# Mutating a minibinder against a ribonuclease P protein

The target is the ribonuclease P protein component from Bacillota.

Target sequence: METLKKNYEFSRVYRKGKYFSGQYLTINVLENIYGYSRIGISVSKKAYKSSVKRNLYRRRIKEIVRTGCFNLKQGYDLIFVVKKTEQIPPYREIEKEIIDLLEKAKLILKNEENNNQVD

Starting binder: MKKTKTVDFEVEIGGNKFDVTATLTIEDDKIVGVDLDIKQINSNPPIEVFVKEASDDSNPMITLIDKKDDNYAVVLIDYKKGEVDVIESDDDQ

The predicted pose of the binder on its target:
């Protein structure tokens, strides 16, 4: 799984990408030229002062995107921004919201679109 | 009916602190306009501002970028709750 690394890669997505908001997360999505998707994860120190909590949240988001039971459309730069909440939501709640946001952004591919492919 | 609301907050971009006053134009309980007044301690900064609407009619996302070095802050304002969330360049991984 490829990740965004440099400030200009993040700032470009924030400037030019489409923005979608949920209860726990937002996403910013920008088409890229690489043919594969890259992800960034933002967990503000002002939102969660504990580095253990910030890293737990990052790890959960990475796992959901890497192993999710959905076909993620490739060729996009995505940034997940974590909102401040009283406590980190359960894994299943984060997963549900990520799927909902990806569907809103039209980044979930349906198997029906691939039914005509020859093995 | 249109109304205005002022929100004050601080952002840090590339180690420099800025005091920001956002004047929000609100119509039918939605933010329809944002105007920023940005101040740095020692100079007028070359800060570029981008205001981006959410695709689901949520509150807009505000991005402030230092054109000199691409450091940035991202701001989300929930005017109904009186909350301001700030994400700074060093929060991203």

All structures and binding outcomes here are computer predictions, and none has been measured.

## Trial 1

Together, p.Leu76Thr and p.Asp92Met leave predicted affinity essentially unchanged. Threonine loses leucine's packing against target Tyr19. Methionine gives up hydrogen bonds to target Tyr14 and Ser42 but lies against Asn7 and Phe10. The starting design remains the incumbent.

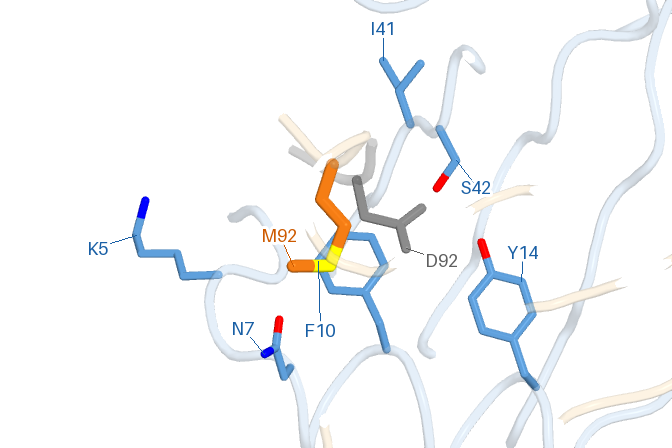
p.Asp92Met near target Asn7, Phe10, Tyr14 and Ser42, with the old side chain gray, the new one orange and target residues blue. Only one of the repeated predictions is pictured each time, with dashes for its possible hydrogen bonds; the text counts only contacts that most of the models share.

## Trial 2

The combination p.Ile65Glu, p.Asn71Ser and p.Asp91Glu is predicted to weaken binding. Glu65 gains a salt bridge to target Arg15, but Ser71 loses the hydrogen bond to target Asn7, and Glu91 lets go of target Ser44, Lys45 and Arg58. Binder Val86 and Glu88 also lose polar contacts, so the losses may outweigh the new charge pair.

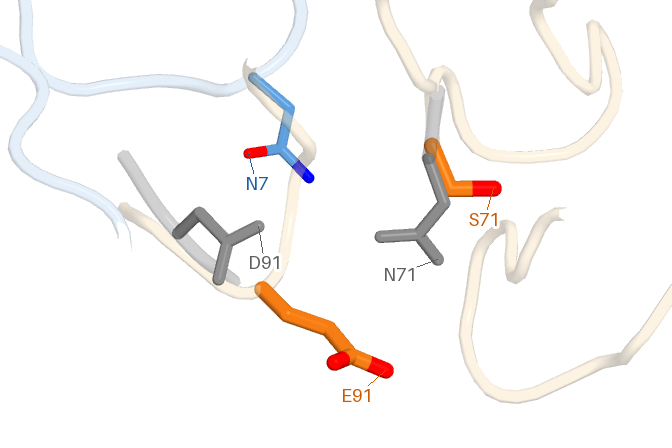
p.Asp91Glu and p.Asn71Ser, with target Asn7 drawn and the old binder laid onto the new pose.

## Trial 3

With p.Leu76Glu and p.Asp92Gly, predicted affinity is lower, and no reliable bound arrangement emerges. Leu76 had rested on target Tyr19, while Asp92 touched Phe10, Tyr14 and Ser42. A carboxylate may be costly to bury beside Tyr19, though the glycine could also contribute.

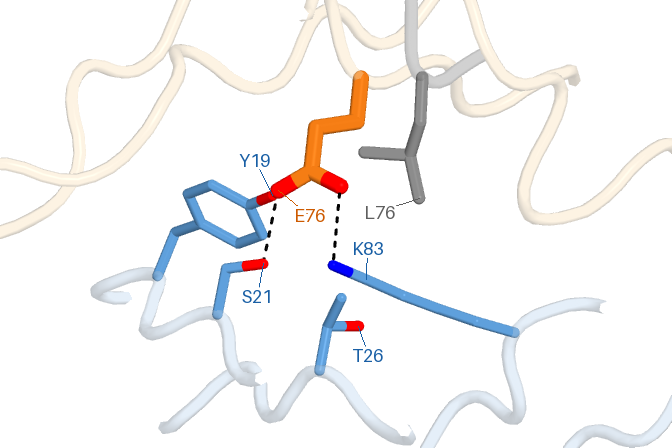
p.Leu76Glu beside target Tyr19, Ser21, Thr26 and Lys83.

## Trial 4

A variant carrying p.Glu10Met, p.Phe50Tyr and p.Leu76Gln is predicted to bind more weakly. Met10 makes no lasting contact, and Tyr50 lies against target Arg15 as phenylalanine did. Gln76 replaces nonpolar packing on target Tyr19 with a hydrogen bond, possibly a poor trade, although it is not tested alone.

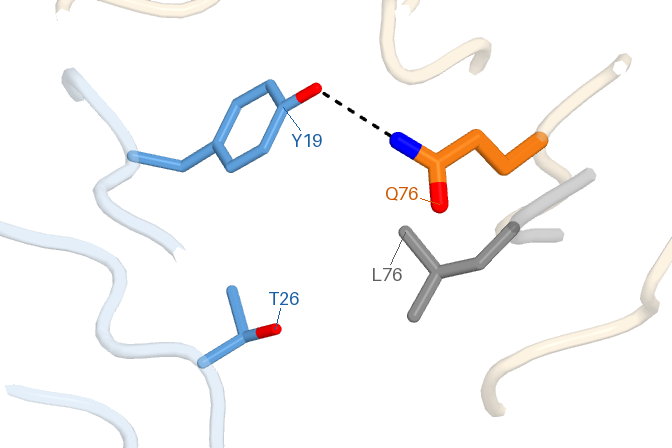
p.Leu76Gln with target Tyr19 and Thr26.

## Trial 5

Predicted affinity is far lower with p.Lys52Val, p.Ala54Leu and p.Ser55Asp, and the complex cannot be modelled with confidence. Lys52 had hydrogen-bonded to target Asn28 and the backbone of Val13, Tyr14 and Gly17, which valine's side chain cannot do. Binder Ala54 and Ser55 sat against target Tyr19 and Phe20, where added bulk or charge might also interfere.

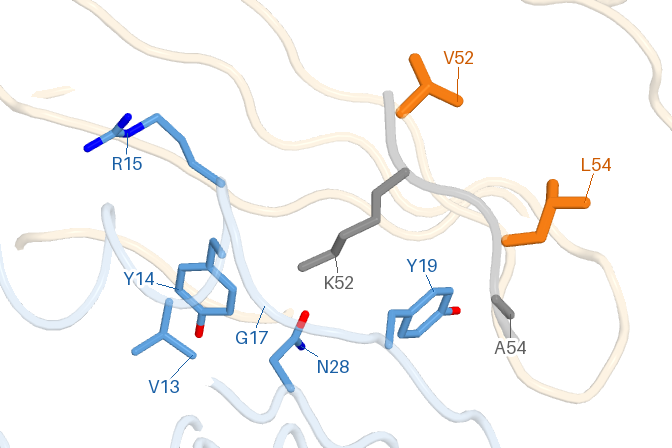
p.Lys52Val and p.Ala54Leu laid onto the earlier design's pose, near target Val13, Tyr14, Gly17, Tyr19 and Asn28.

## Trial 6

On its own, p.Asn71Asp is predicted to strengthen binding and becomes the incumbent. Residue 71 loses its hydrogen bond to target Asn7, while neighboring binder Asp70 gains one through its backbone. That exchange hardly explains the gain, but extra negative charge may suit this lysine- and arginine-rich target.

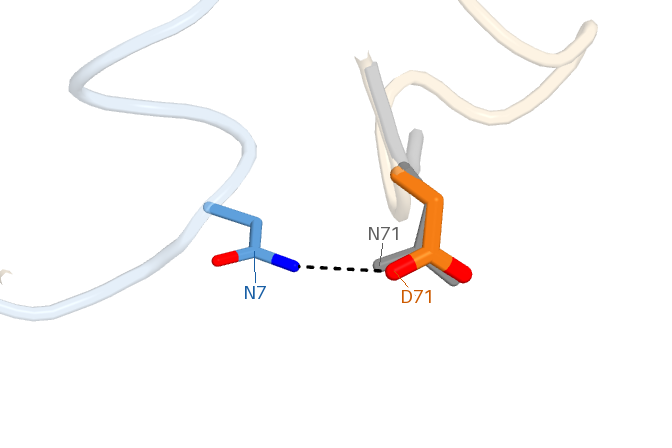
p.Asn71Asp beside target Asn7.

## Trial 7

Adding p.Glu53Leu gives higher predicted affinity, and the mutation is carried forward. Both side chains only graze target Tyr19, and binder Asp56 now packs against target Lys104. The contacts offer no clear explanation.

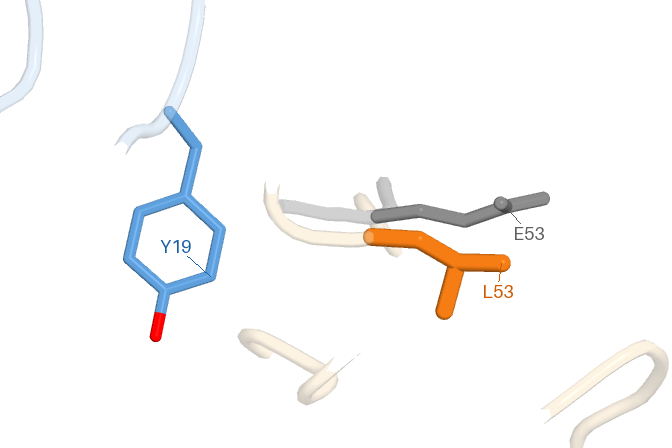
p.Glu53Leu near target Tyr19.

## Trial 8

The set p.Phe50Thr, p.Tyr72Trp and p.Asp78Phe is predicted to weaken binding greatly, leaving no dependable pose. Phe50 had covered target Arg15, Tyr72 had nestled among target Asn7, Phe10, Ser11 and Tyr14, and Asp78 had lain near target Lys83. Lost packing, crowding by tryptophan or lost charge could each be responsible.

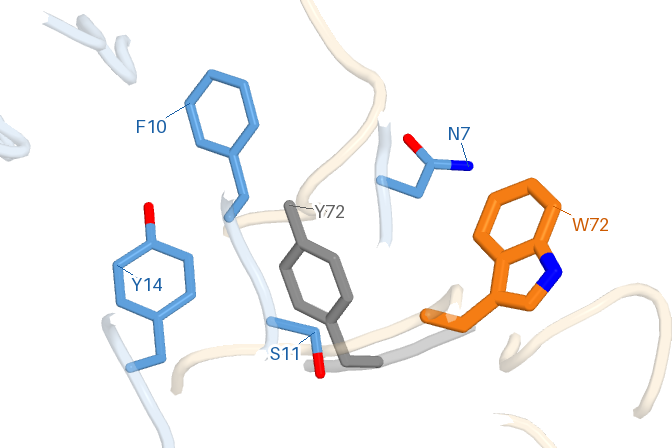
p.Tyr72Trp among target Asn7, Phe10, Ser11 and Tyr14.

## Trial 9

With p.Leu76Lys alone, the binder is predicted to bind much more weakly. Leucine packed against target Tyr19 and Val81, whereas lysine merely brushes Thr26 and Asn28. Binder Lys52 and Ser55 lose hydrogen bonds too. This patch seems to prefer a nonpolar side chain, although the small threonine was tolerated in trial 1.

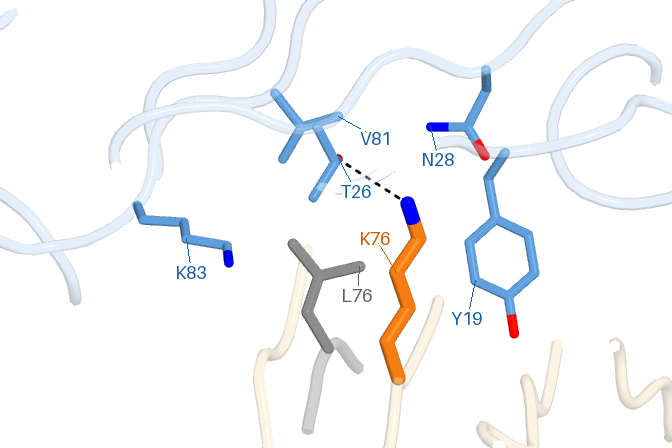
p.Leu76Lys near target Tyr19, Thr26, Asn28 and Val81.

## Trial 10

The pair p.Asp85Thr and p.Ile87Val is predicted to strengthen binding, and both join the incumbent. Thr85 preserves aspartate's contacts with target Lys83 and the Lys84 backbone. The shorter Val87 packs against target Ser42 and Ser44 instead of Val81. The binder's strand may settle better this way, but neither mutation can be credited separately.

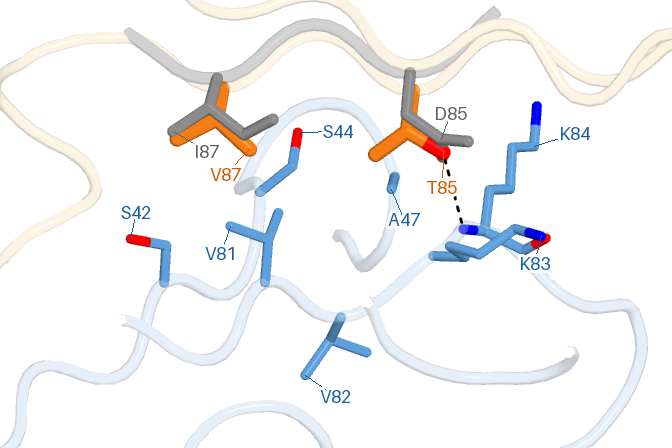
p.Ile87Val and p.Asp85Thr with target Ser42, Ser44, Val81, Lys83 and Lys84.

## Trial 11

Tested singly, p.Asp91Glu makes little difference to predicted affinity and is not kept. The longer residue loses hydrogen bonds to target Lys45 and Arg58, but binder Asp92 takes up the Arg58 bond through its backbone. The tail appears able to rearrange and compensate.

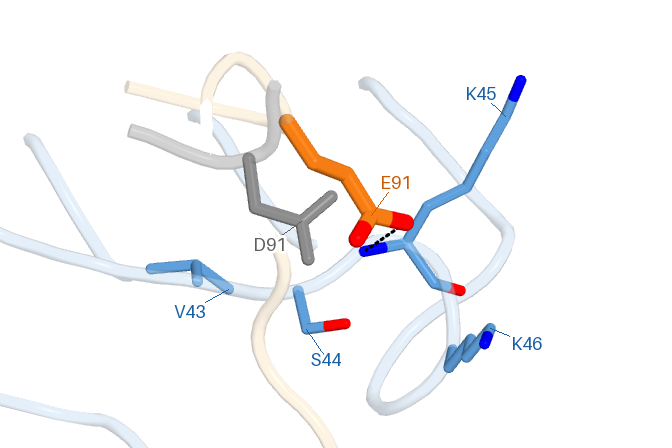
p.Asp91Glu beside target Val43, Ser44, Lys45 and Lys46.

## Trial 12

Predicted binding holds steady with p.Ser89Leu. Leucine packs against target Asn7, which serine scarcely reached, but binder Asp71 loses the hydrogen bond it makes to Asn7 in the incumbent. The effects may cancel, and Ser89 stays.

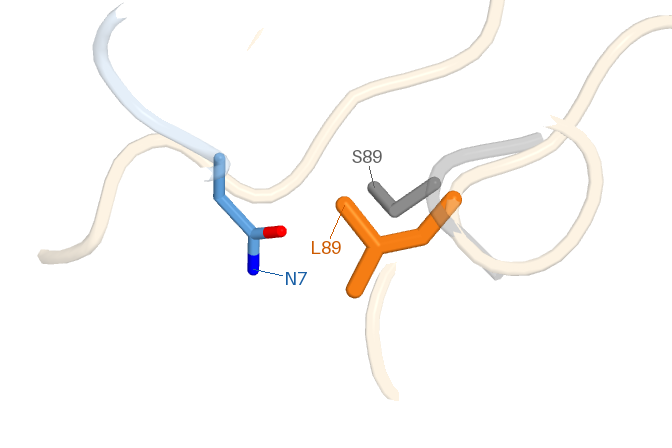
p.Ser89Leu next to target Asn7.

## Trial 13

The mutation p.Glu88Gln leaves predicted affinity about level. A salt bridge to target Lys46 becomes a hydrogen bond, suggesting that a neutral polar partner suffices here. The incumbent keeps Glu88.

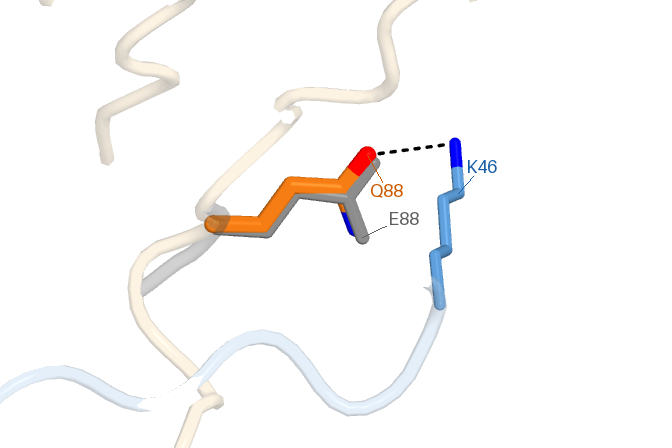
p.Glu88Gln with target Lys46.

## Trial 14

Combining p.Val74Ala and p.Val84Leu has no appreciable effect on predicted binding, and neither is kept. Alanine loses contact with target Tyr14, but binder Met61 now packs there, perhaps compensating. Binder residue 84 only skims target Lys84 in either form.

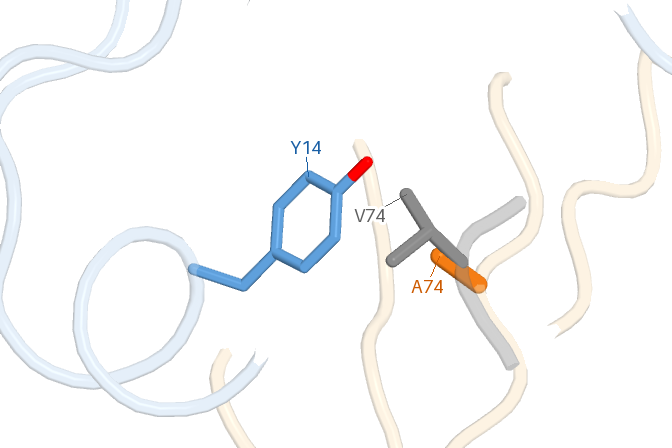
p.Val74Ala near target Tyr14.

## Trial 15

With p.Asp78Tyr, predicted affinity is far lower. Tyrosine still packs against target Lys83 and hydrogen-bonds to the Lys84 backbone, but the salt bridge to Lys83 is gone and the binder shifts. A small acid seems to suit this spot better than an aromatic ring, consistent with the variant containing Phe78 in trial 8.

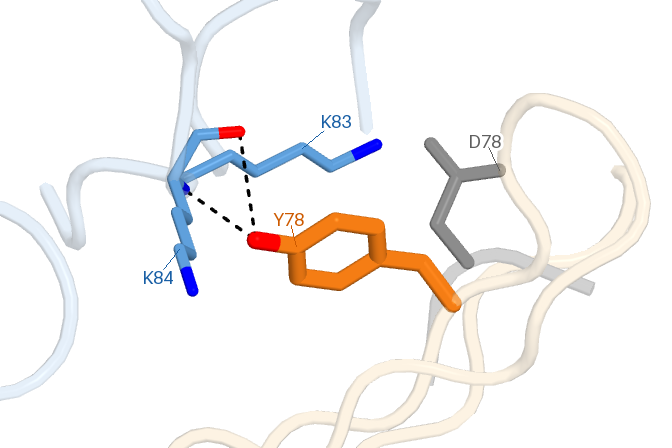
p.Asp78Tyr beside target Lys83 and Lys84.

## Trial 16

The variant with p.Ser43Gly, p.Met61Gln and p.Thr63Ser is predicted to bind more tightly and becomes the incumbent. Gln61 still packs against target Tyr19, and its amide adds a hydrogen bond to Asn28. Ser63 draws back from target Tyr14, and binder residue 43 remains out of contact. Binder Glu48 also gains a salt bridge to target Arg15. The new polar contacts may help, but the mutations' separate effects are unknown.

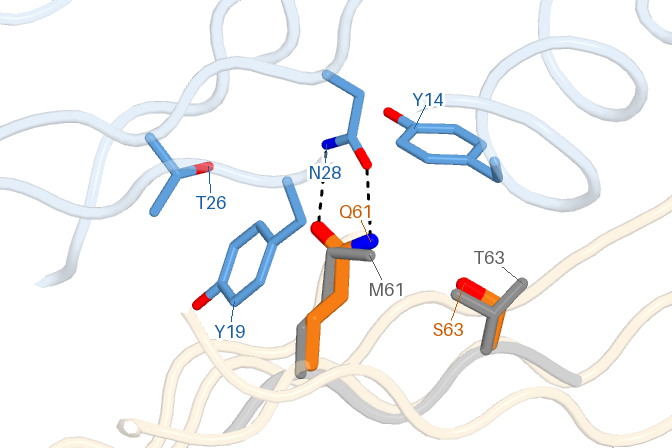
p.Met61Gln and p.Thr63Ser with target Tyr14, Tyr19, Thr26 and Asn28.

## Trial 17

Predicted affinity is much the same with p.Gly33Ser, p.Asp37Lys and p.Asp92Ser, so the incumbent stands. Binder positions 33 and 37 have no steady hold on the target before or after. Ser92 reproduces aspartate's packing on target Phe10 and hydrogen bond to Ser42, so charge there appears dispensable.

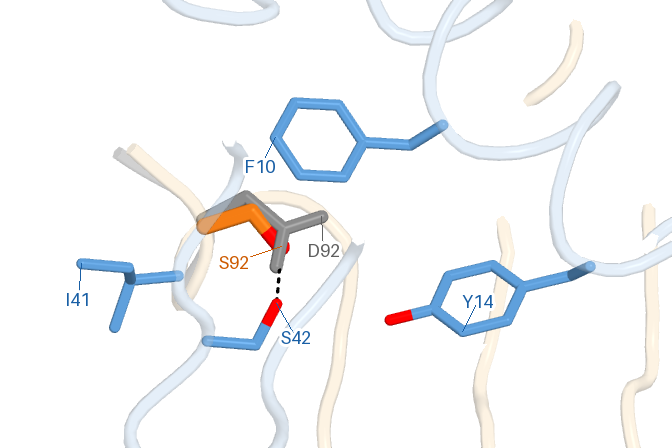
p.Asp92Ser near target Phe10, Tyr14, Ile41 and Ser42.

## The resulting design

The best design comes from trial 16 and is predicted to bind far more tightly than the start, with a confidently modelled interface. It carries p.Ser43Gly, p.Glu53Leu, p.Met61Gln, p.Thr63Ser, p.Asn71Asp, p.Asp85Thr and p.Ile87Val.

Final binder: MKKTKTVDFEVEIGGNKFDVTATLTIEDDKIVGVDLDIKQINGNPPIEVFVKLASDDSNPQISLIDKKDDDYAVVLIDYKKGEVTVVESDDDQ

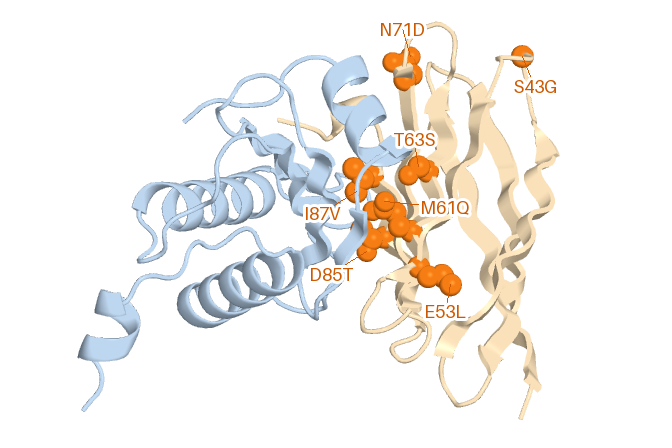
The final complex, with the target pale blue, the binder pale orange and side chains that differ from the start as orange spheres.

## What this target wants

The predictions favor a binder sheet with a nonpolar center and acidic partners for the surrounding basic residues. The strongest single-mutation evidence supports binder Leu76, against target Tyr19 and Val81, and Asp78, paired with target Lys83. Asp71, which hydrogen-bonds to target Asn7 in the final model, and Leu53 each improve predicted binding, for less clear reasons.

Along the target helix, the models favor aromatic Phe50 on Arg15, Tyr72 against Phe10 and Tyr14, and Lys52 donating hydrogen bonds to the backbone. These binder residues were changed only in groups. Support for an amide at 61, facing target Asn28, and compact Thr85 and Val87 likewise comes from combinations. Binder positions 88, 89, 91 and 92 tolerate some variation.

The predictions disfavor lysine, and possibly other long polar residues, at binder position 76, aromatic rings at 78, and rebuilding the 52–55 segment with several changes at once.